Researcher: A tryptophan on a helix of bacterial acylphosphatase, flanked in sequence by two arginines, marks the site for this 71-residue minibinder.

The target sequence is: MVAVHAVVSGQVQGVGFRWRCLQQAQAIGVCGWVRNMPDGKVELWAEGEDGPVQRLLDWCRQGPRWARVDRVEERRVTPRGLGSFEVR

The starting binder is: QISPLEFFNEVKRRGKFLEAFDDDDNLIVVFEANGEKKILRYNKRERTFKEVSLGELPPKEQEKVEKALNE

Modelled complex:
Amino acid sequence: MVAVHAVVSGQVQGVGFRWRCLQQAQAIGVCGWVRNMPDGKVELWAEGEDGPVQRLLDWCRQGPRWARVDRVEERRVTPRGLGSFEVR
Amino acid sequence: QISPLEFFNEVKRRGKFLEAFDDDDNLIVVFEANGEKKILRYNKRERTFKEVSLGELPPKEQEKVEKALNE
């Protein structure tokens, strides 16, 4: 089990990023959360098996149709044992 | 009342998800069922949703939703 905290920069709010992220996390089997930051970025926490977590982060680098993803800053963190994926 | 996750699962049950747009209080989803495209607005505070027309949406979102309806 691994956990990653990530911050996604670009034109990434108001374009369904959080909800598409939920779809991906649910399909892949990743727990965590995603939220909009006040500065226009999207912040997320992803935890689960290494492969699934990597696949979610790979999706975040592309983003949904109307998004422009400029940068994804990732940091490995200690898993919290989360049981679901939430939009905050 | 339903959670955001339950709302998304309900959309998948009804048809094919096409697009989502959101703000602080609402999630707007466009989906397709039986060849017809529809718009749902989920209110995150009330935890309820309803079908809406294009004109009921905030002006800033209407253009993107209109494109999704016409594709």
């Amino acid at each position: 089990m691994v956990a990653v905290h990530a911050v996604v920069s670009g034109q990434v709010q108001g374009v369904g990023f959080r909800w598409r992220c939920l779809q991906q996390a649910q399909a892949i089997g990743v727990c965590g959360w995603v939220r909009n930051m006040p500065d226009g970025k999207v912040e997320l926490w992803a935890e689960g098996e290494d492969g699934p977590v990597q696949r979610l982060l790979d999706w975040c680098r592309q983003g949904p149709r109307w998004a422009r993803v400029d940068r994804v800053e990732e940091r490995r963190v200690t898993p919290r044992g989360l049981g679901s994926f939430e939009v905050r | 009342q339903i959670s955001p996750l339950e709302f998304f699962n309900e959309v998948k049950r009804r048809g094919k998800f096409l697009e989502a747009f959101d703000d602080d209080d609402n999630l707007i989803v466009v989906f397709e069922a039986n060849g017809e495209k529809k718009i749902l607005r989920y209110n995150k505070r009330e935890r309820t949703f309803k079908e809406v027309s294009l004109g009921e949406l905030p002006p800033k979102e209407q253009e993107k939703v209109e494109k999704a309806l016409n594709e």

How do they meet?

Modeller: That tryptophan, target W19, touches binder P4, D22, L27 and K44. The binder's first helix also reaches target L22, Q23 and Q26, while its first strand runs past target G16, R18, R20, R65 and W66. These structures, and every judgment that binding rises, falls or holds, are computed rather than measured. Each design is compared with the parent, the best one so far.

Researcher: What does L27→I + E71→D do to the binder?

Modeller: The modelled interaction gets weaker. In the parent, L27 on the second strand rests against target W19, and the terminal E71 forms a salt bridge with target R65. Isoleucine branches closer to the backbone and aspartate has less reach, so either contact could suffer, but the design has no reliable pose to check.

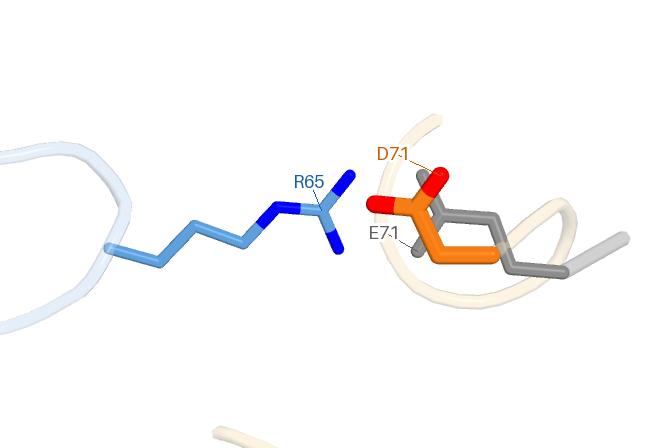
E71→D near target R65, overlaid on the parent's pose, with the old side chain gray, the new one orange and target residues blue. Dashes in these pictures mark polar contacts in a single prediction; some don't hold up in repeat predictions, and the text doesn't count them.

Researcher: And N9→D + E19→K?

Modeller: This weakens the modelled interaction. Binder N9, on the first helix, hydrogen-bonds to target Q26, and E19, on the first strand, pairs with target R65. The new arrangement is uncertain, though lysine would plausibly replace that attraction with repulsion.

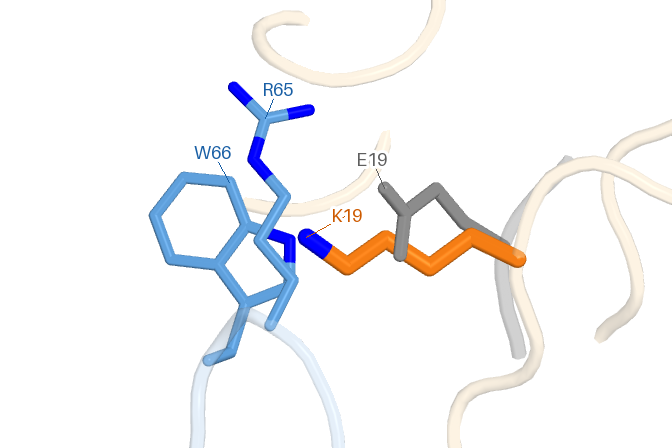
E19→K on the parent's pose, beside target R65 and W66.

Researcher: How about E19→W + D22→Q?

Modeller: The predicted interaction is weaker. Both swaps remove a negative charge from the first strand. Binder E19 pairs with target R65, while D22 pairs with target R18 and hydrogen-bonds to target W19 and the G16 backbone. Neutral replacements cannot keep the salt bridges, and where they settle is unclear.

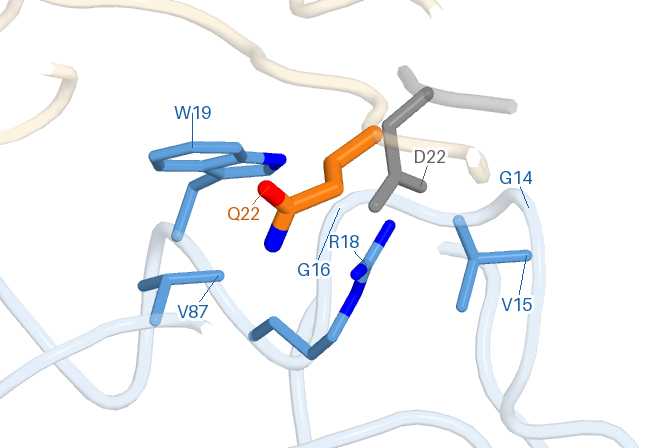
D22→Q on the parent's pose, near target G16, R18 and W19.

Researcher: What happens with D22→L + K64→R?

Modeller: Modelled binding weakens. Leucine is close to aspartate in size, but its side chain offers neither a charge for target R18 nor hydrogen bonds. Binder K64, on the second helix, has no stable contact in the parent. That makes D22→L the likelier cause, although no dependable pose confirms it.

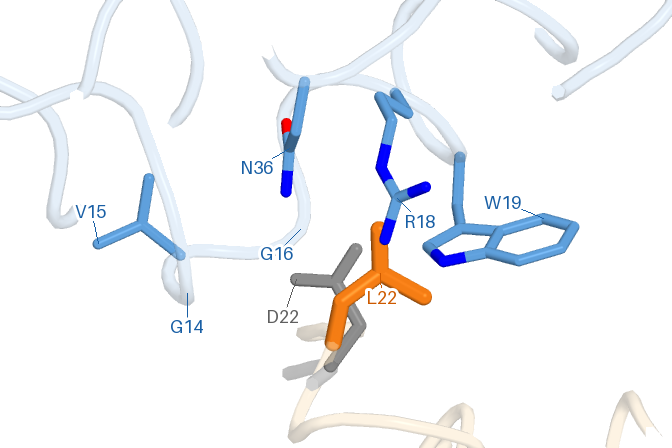
D22→L on the parent's pose, near target G14, V15, G16 and R18.

Researcher: What about A20→F + F21→W?

Modeller: The modelled interaction comes out weaker. On the parent's first strand, A20 makes a backbone hydrogen bond with target G16, and F21 lies against target W66. Two larger side chains might push the strand away, but the design cannot be placed with confidence.

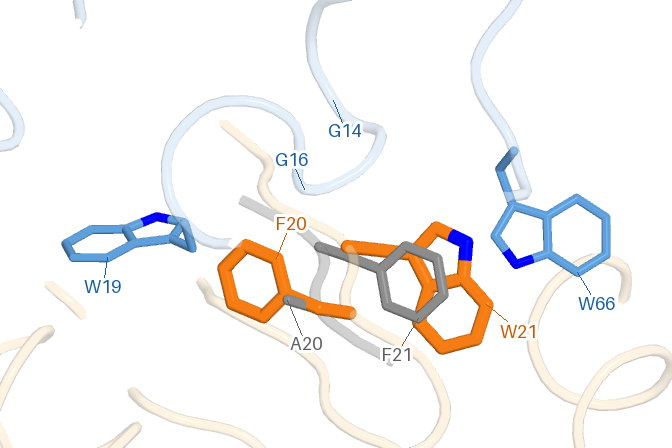
A20→F + F21→W with target G14, G16, W19 and W66.

Researcher: And L27→F + E61→F?

Modeller: The modelled interaction gets much stronger, and this design becomes the parent. Where binder L27 touches only target W19, F27 reaches target R18, W19 and V87. Binder F7, V11 and F17 also gain contact with W19, while P4 loses it, D22 loses its hydrogen bond to it, and L5 leaves target Q26. On the second helix, F61 grazes target G14, where the glutamate has no lasting contact. The broad ring at 27 may fill the space beside the tryptophan better, but the two swaps share the credit.

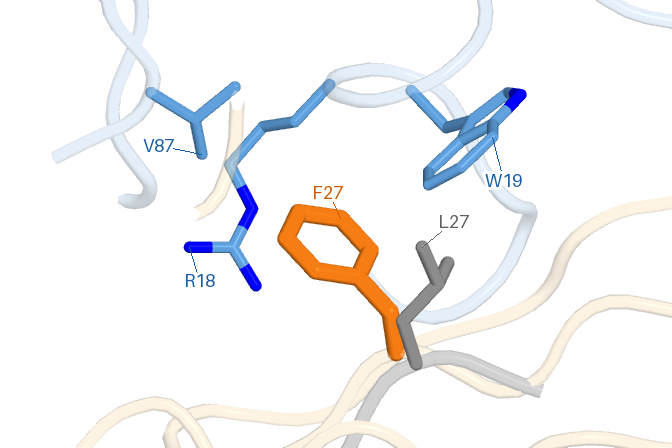
L27→F among target R18, W19 and V87.

Researcher: From that parent, what does F17→Y + V29→M do?

Modeller: It makes the modelled interaction much weaker. Binder F17, on the first strand, lies against target W19, R20 and Q23, and V29, on the second, also meets W19. An added hydroxyl or a longer chain could crowd this cluster, though the resulting geometry is unresolved.

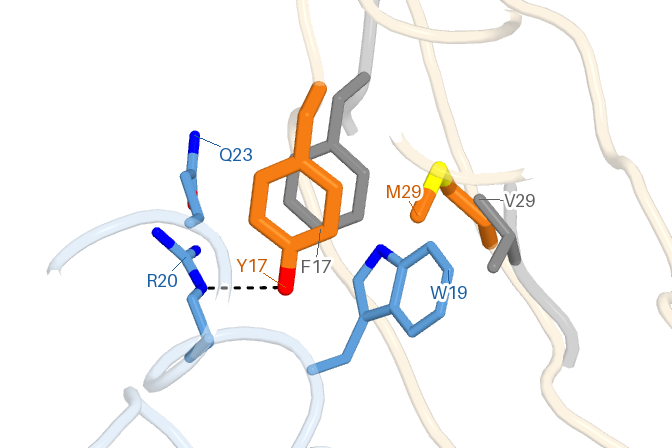
F17→Y + V29→M beside target W19, R20 and Q23.

Researcher: And F17→I + F21→Y?

Modeller: Predicted binding falls sharply. Isoleucine removes the flat ring that meets target W19, R20 and Q23, and tyrosine adds a polar group to the ring touching target W66. Without a trustworthy pose, either could be responsible.

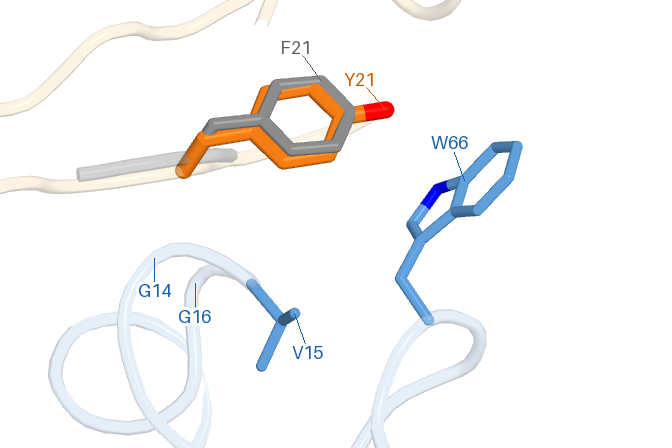
F21→Y on the parent's pose, near target G14, V15, G16 and W66.

Researcher: How does F8→W + E19→I fare?

Modeller: The modelled interaction is far weaker. Binder F8, on the first helix, contacts target W19, L22, Q23 and Q26. In this parent, E19 forms a salt bridge with target R20 and a hydrogen bond with target W66. Isoleucine's side chain can make neither, and tryptophan may be too bulky at 8, but their placement is uncertain.

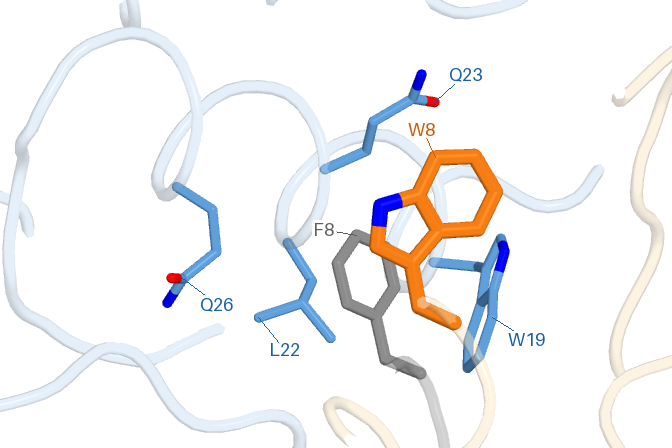
F8→W facing target W19, L22, Q23 and Q26.

Researcher: What about E19→I + D23→R?

Modeller: That also greatly weakens the modelled interaction. Besides removing the glutamate, it puts a positive charge on the first strand at binder position 23, whose backbone hydrogen-bonds to target R18 in the parent. No clear pose emerges, but losing two acids plausibly suits this arginine-rich surface poorly.

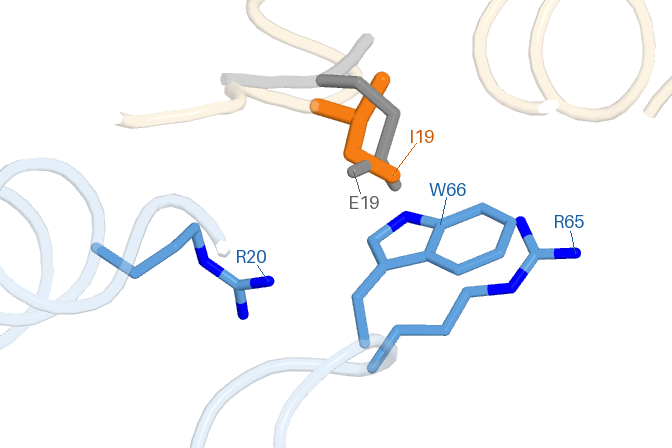
E19→I near target R20, R65 and W66.

Researcher: And E19→D + D24→G?

Modeller: The computed interaction gets much weaker. Aspartate keeps the charge facing target R20, on a shorter arm. Binder D24 sits in a loop and only brushes target R18 and N36, so glycine might act by loosening that loop. The new contacts cannot be assigned reliably.

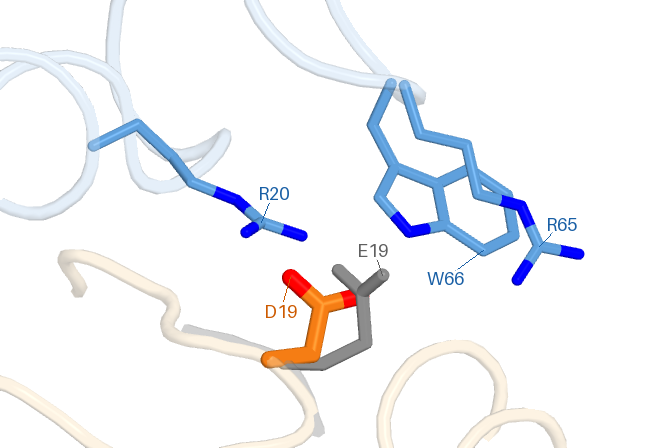
E19→D on the parent's pose, beside target R20, R65 and W66.

Researcher: What comes of F8→M + F27→L?

Modeller: A much weaker modelled interaction. Binder M8 keeps target W19, L22 and Q23 but misses Q26, while L27 keeps W19 and loses target R18 and V87. Binder F7, V11 and F17 come away from W19, and the starting contacts of P4, A20 and D22 return. This reversal supports the idea that F27 organizes the packing around the tryptophan, although position 8 changes too.

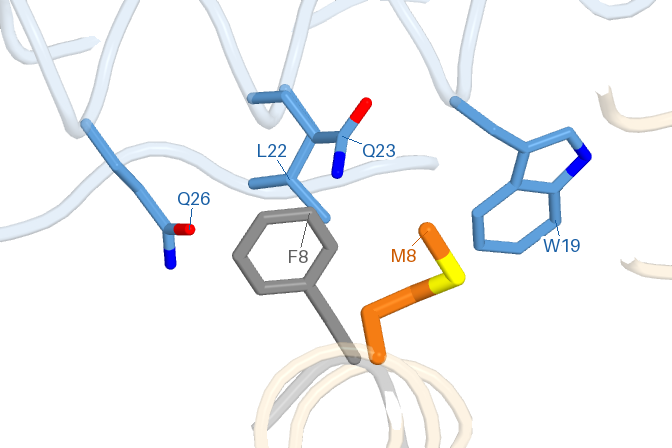
F8→M with target W19, L22, Q23 and Q26.

Researcher: And F8→G + R45→K?

Modeller: The modelled interaction is about unchanged, so the parent stays. Glycine only skims target W19 and Q23, and binder loop position 45 makes no steady contact either way. Binder V11 loses target W19 and F17 loses target Q23, but L5 shifts from target L22 to Q26, and E19 gains a salt bridge with target R65. Despite its many contacts, the ring at 8 seems dispensable, perhaps because those gains compensate.

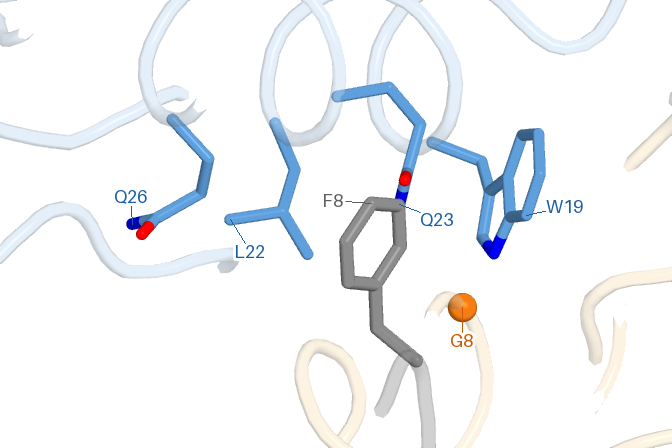
F8→G opposite target W19, L22, Q23 and Q26.

Researcher: What does D24→Q + K64→Y give?

Modeller: Far weaker predicted binding. In this parent, K64 lies against target W66, and a rigid tyrosine may fit there less well than a flexible lysine. Glutamine at binder position 24 also removes a negative charge near target R18. The pose is too uncertain to separate these possibilities.

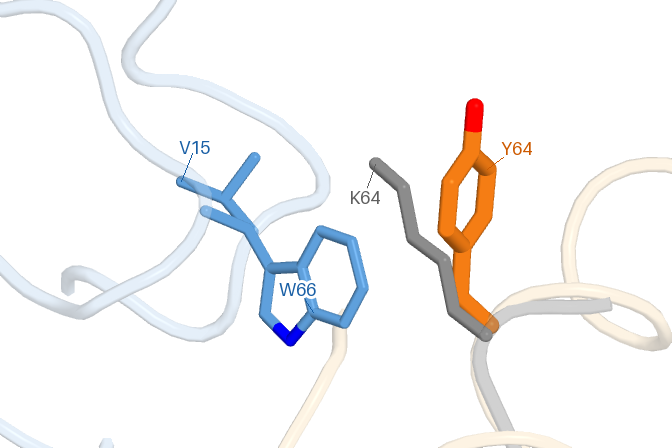
K64→Y on the parent's pose, near target V15 and W66.

Researcher: How about E19→D + D24→Y?

Modeller: The modelled interaction weakens greatly. Yet binder D19 keeps the salt bridge to target R20 and the hydrogen bond to target W66, Y24 still brushes target R18, though not N36, and binder K67 gains contact with W66. The contacts do not explain a loss this large.

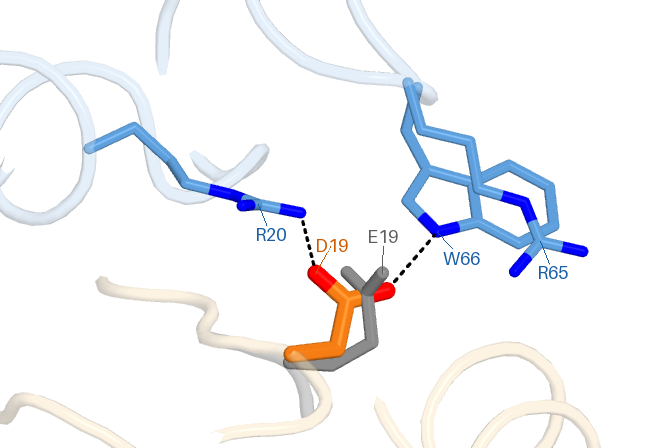
E19→D with target R20, R65 and W66.

Researcher: And F7→Q + F17→Y?

Modeller: The predicted interaction becomes much weaker. Binder F7, on the first helix, and F17 both press against target W19, and both swaps make its surroundings more polar. Neither design containing Y17 has a reliable pose, which casts suspicion on the hydroxyl, but each carries another swap beside the tryptophan.

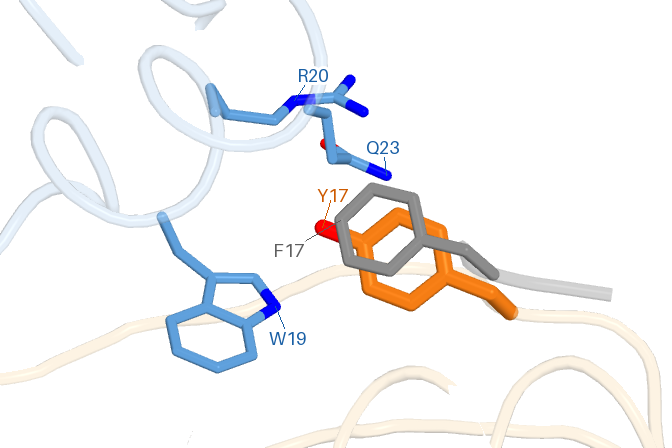
F17→Y near target W19, R20 and Q23.

Researcher: What happens with L18→F + F61→S?

Modeller: Modelled binding is much weaker. Binder position 18, on the first strand, only grazes target R20 with either side chain, and serine loses F61's light touch on target G14. Binder L5 moves from target L22 to Q26, and K67 gains target W66. These small shifts leave the drop unexplained, so F61 may matter more than its contact suggests.

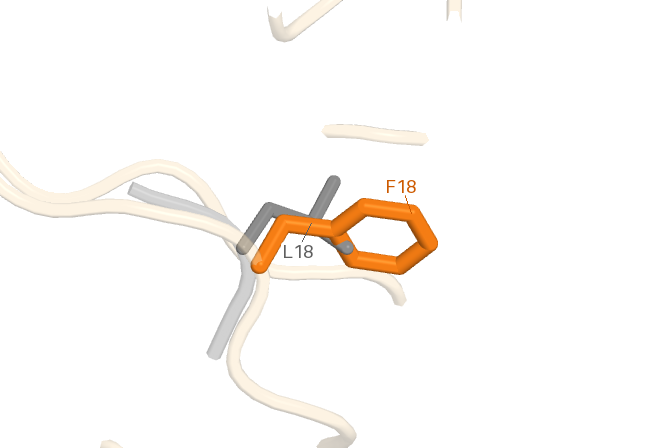
L18→F, with no target residue close enough to be drawn.

Researcher: And F17→W + E19→Q?

Modeller: The modelled interaction gets far weaker. Tryptophan may overfill the space binder F17 occupies against target W19, R20 and Q23. Glutamine could still hydrogen-bond to target W66, but cannot form the salt bridge with R20. Both are inferences from the parent, since this design has no settled pose.

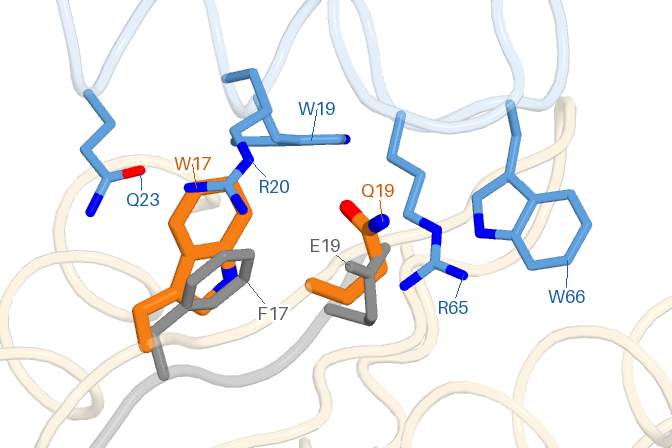
F17→W + E19→Q with target W19, R20, Q23, R65 and W66.

Researcher: What about F8→G + A68→V?

Modeller: The modelled interaction gets stronger, and both swaps carry forward. Glycine again trades the ring's broad contact for a light touch on target W19 and Q23. On the second helix, binder V68 just reaches target R65 and W66, where alanine has no steady contact. Binder L5 gains target Q26, and E19 gives up its salt bridge with target R20 and settles against R65. Binder V11 and F17 lose target W19 and Q23, respectively. Since F8→G is neutral alongside R45→K, valine's extra nonpolar bulk is the likelier source of the gain, though it never appears alone.

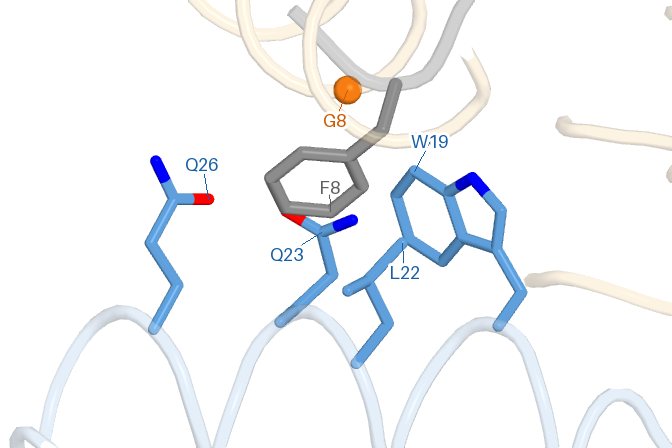
F8→G beside target W19, L22, Q23 and Q26.

Researcher: Which design is best overall?

Modeller: The one carrying F8→G + L27→F + E61→F + A68→V. Its interface is confidently predicted, and its modelled interaction is much stronger than the starting binder's.

Its sequence is: QISPLEFGNEVKRRGKFLEAFDDDDNFIVVFEANGEKKILRYNKRERTFKEVSLGELPPKFQEKVEKVLNE

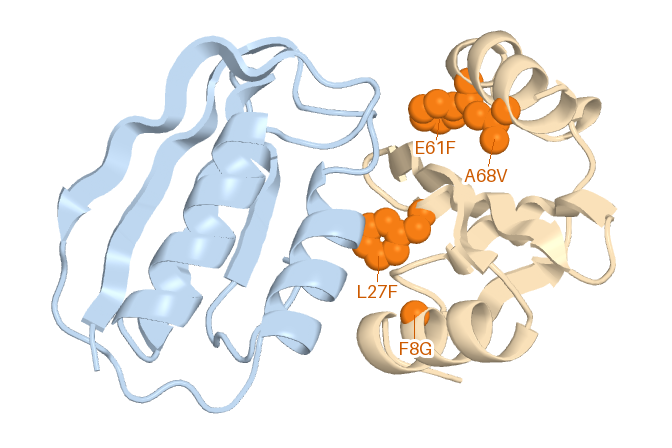
The whole final complex, with the target pale blue, the binder pale orange and side chains that differ from the start as orange spheres.

Researcher: So what does this target want from a binder?

Modeller: The predictions favor a nonpolar, largely aromatic enclosure for target W19, built from binder F7, F17 and F27 with the smaller A20 and V29. F27 also reaches target V87. A second patch surrounds target W66, using binder F21, E19 and K64, with V68 at its edge. F61 is worth keeping although its role is unclear, while position 8 can do without a side chain.

They also favor acids facing the target's arginines. Binder D22 pairs with target R18 and hydrogen-bonds to the backbone of target G14, V15 and G16, while binder E71 pairs with target R65.

Because the swaps come in pairs, the warnings about single positions are tentative. Still, the predictions argue against replacing or shortening the binder's acids at 19, 22 and 71, enlarging the residues at 20 and 21, or making the phenylalanines around target W19 smaller, bulkier or more polar.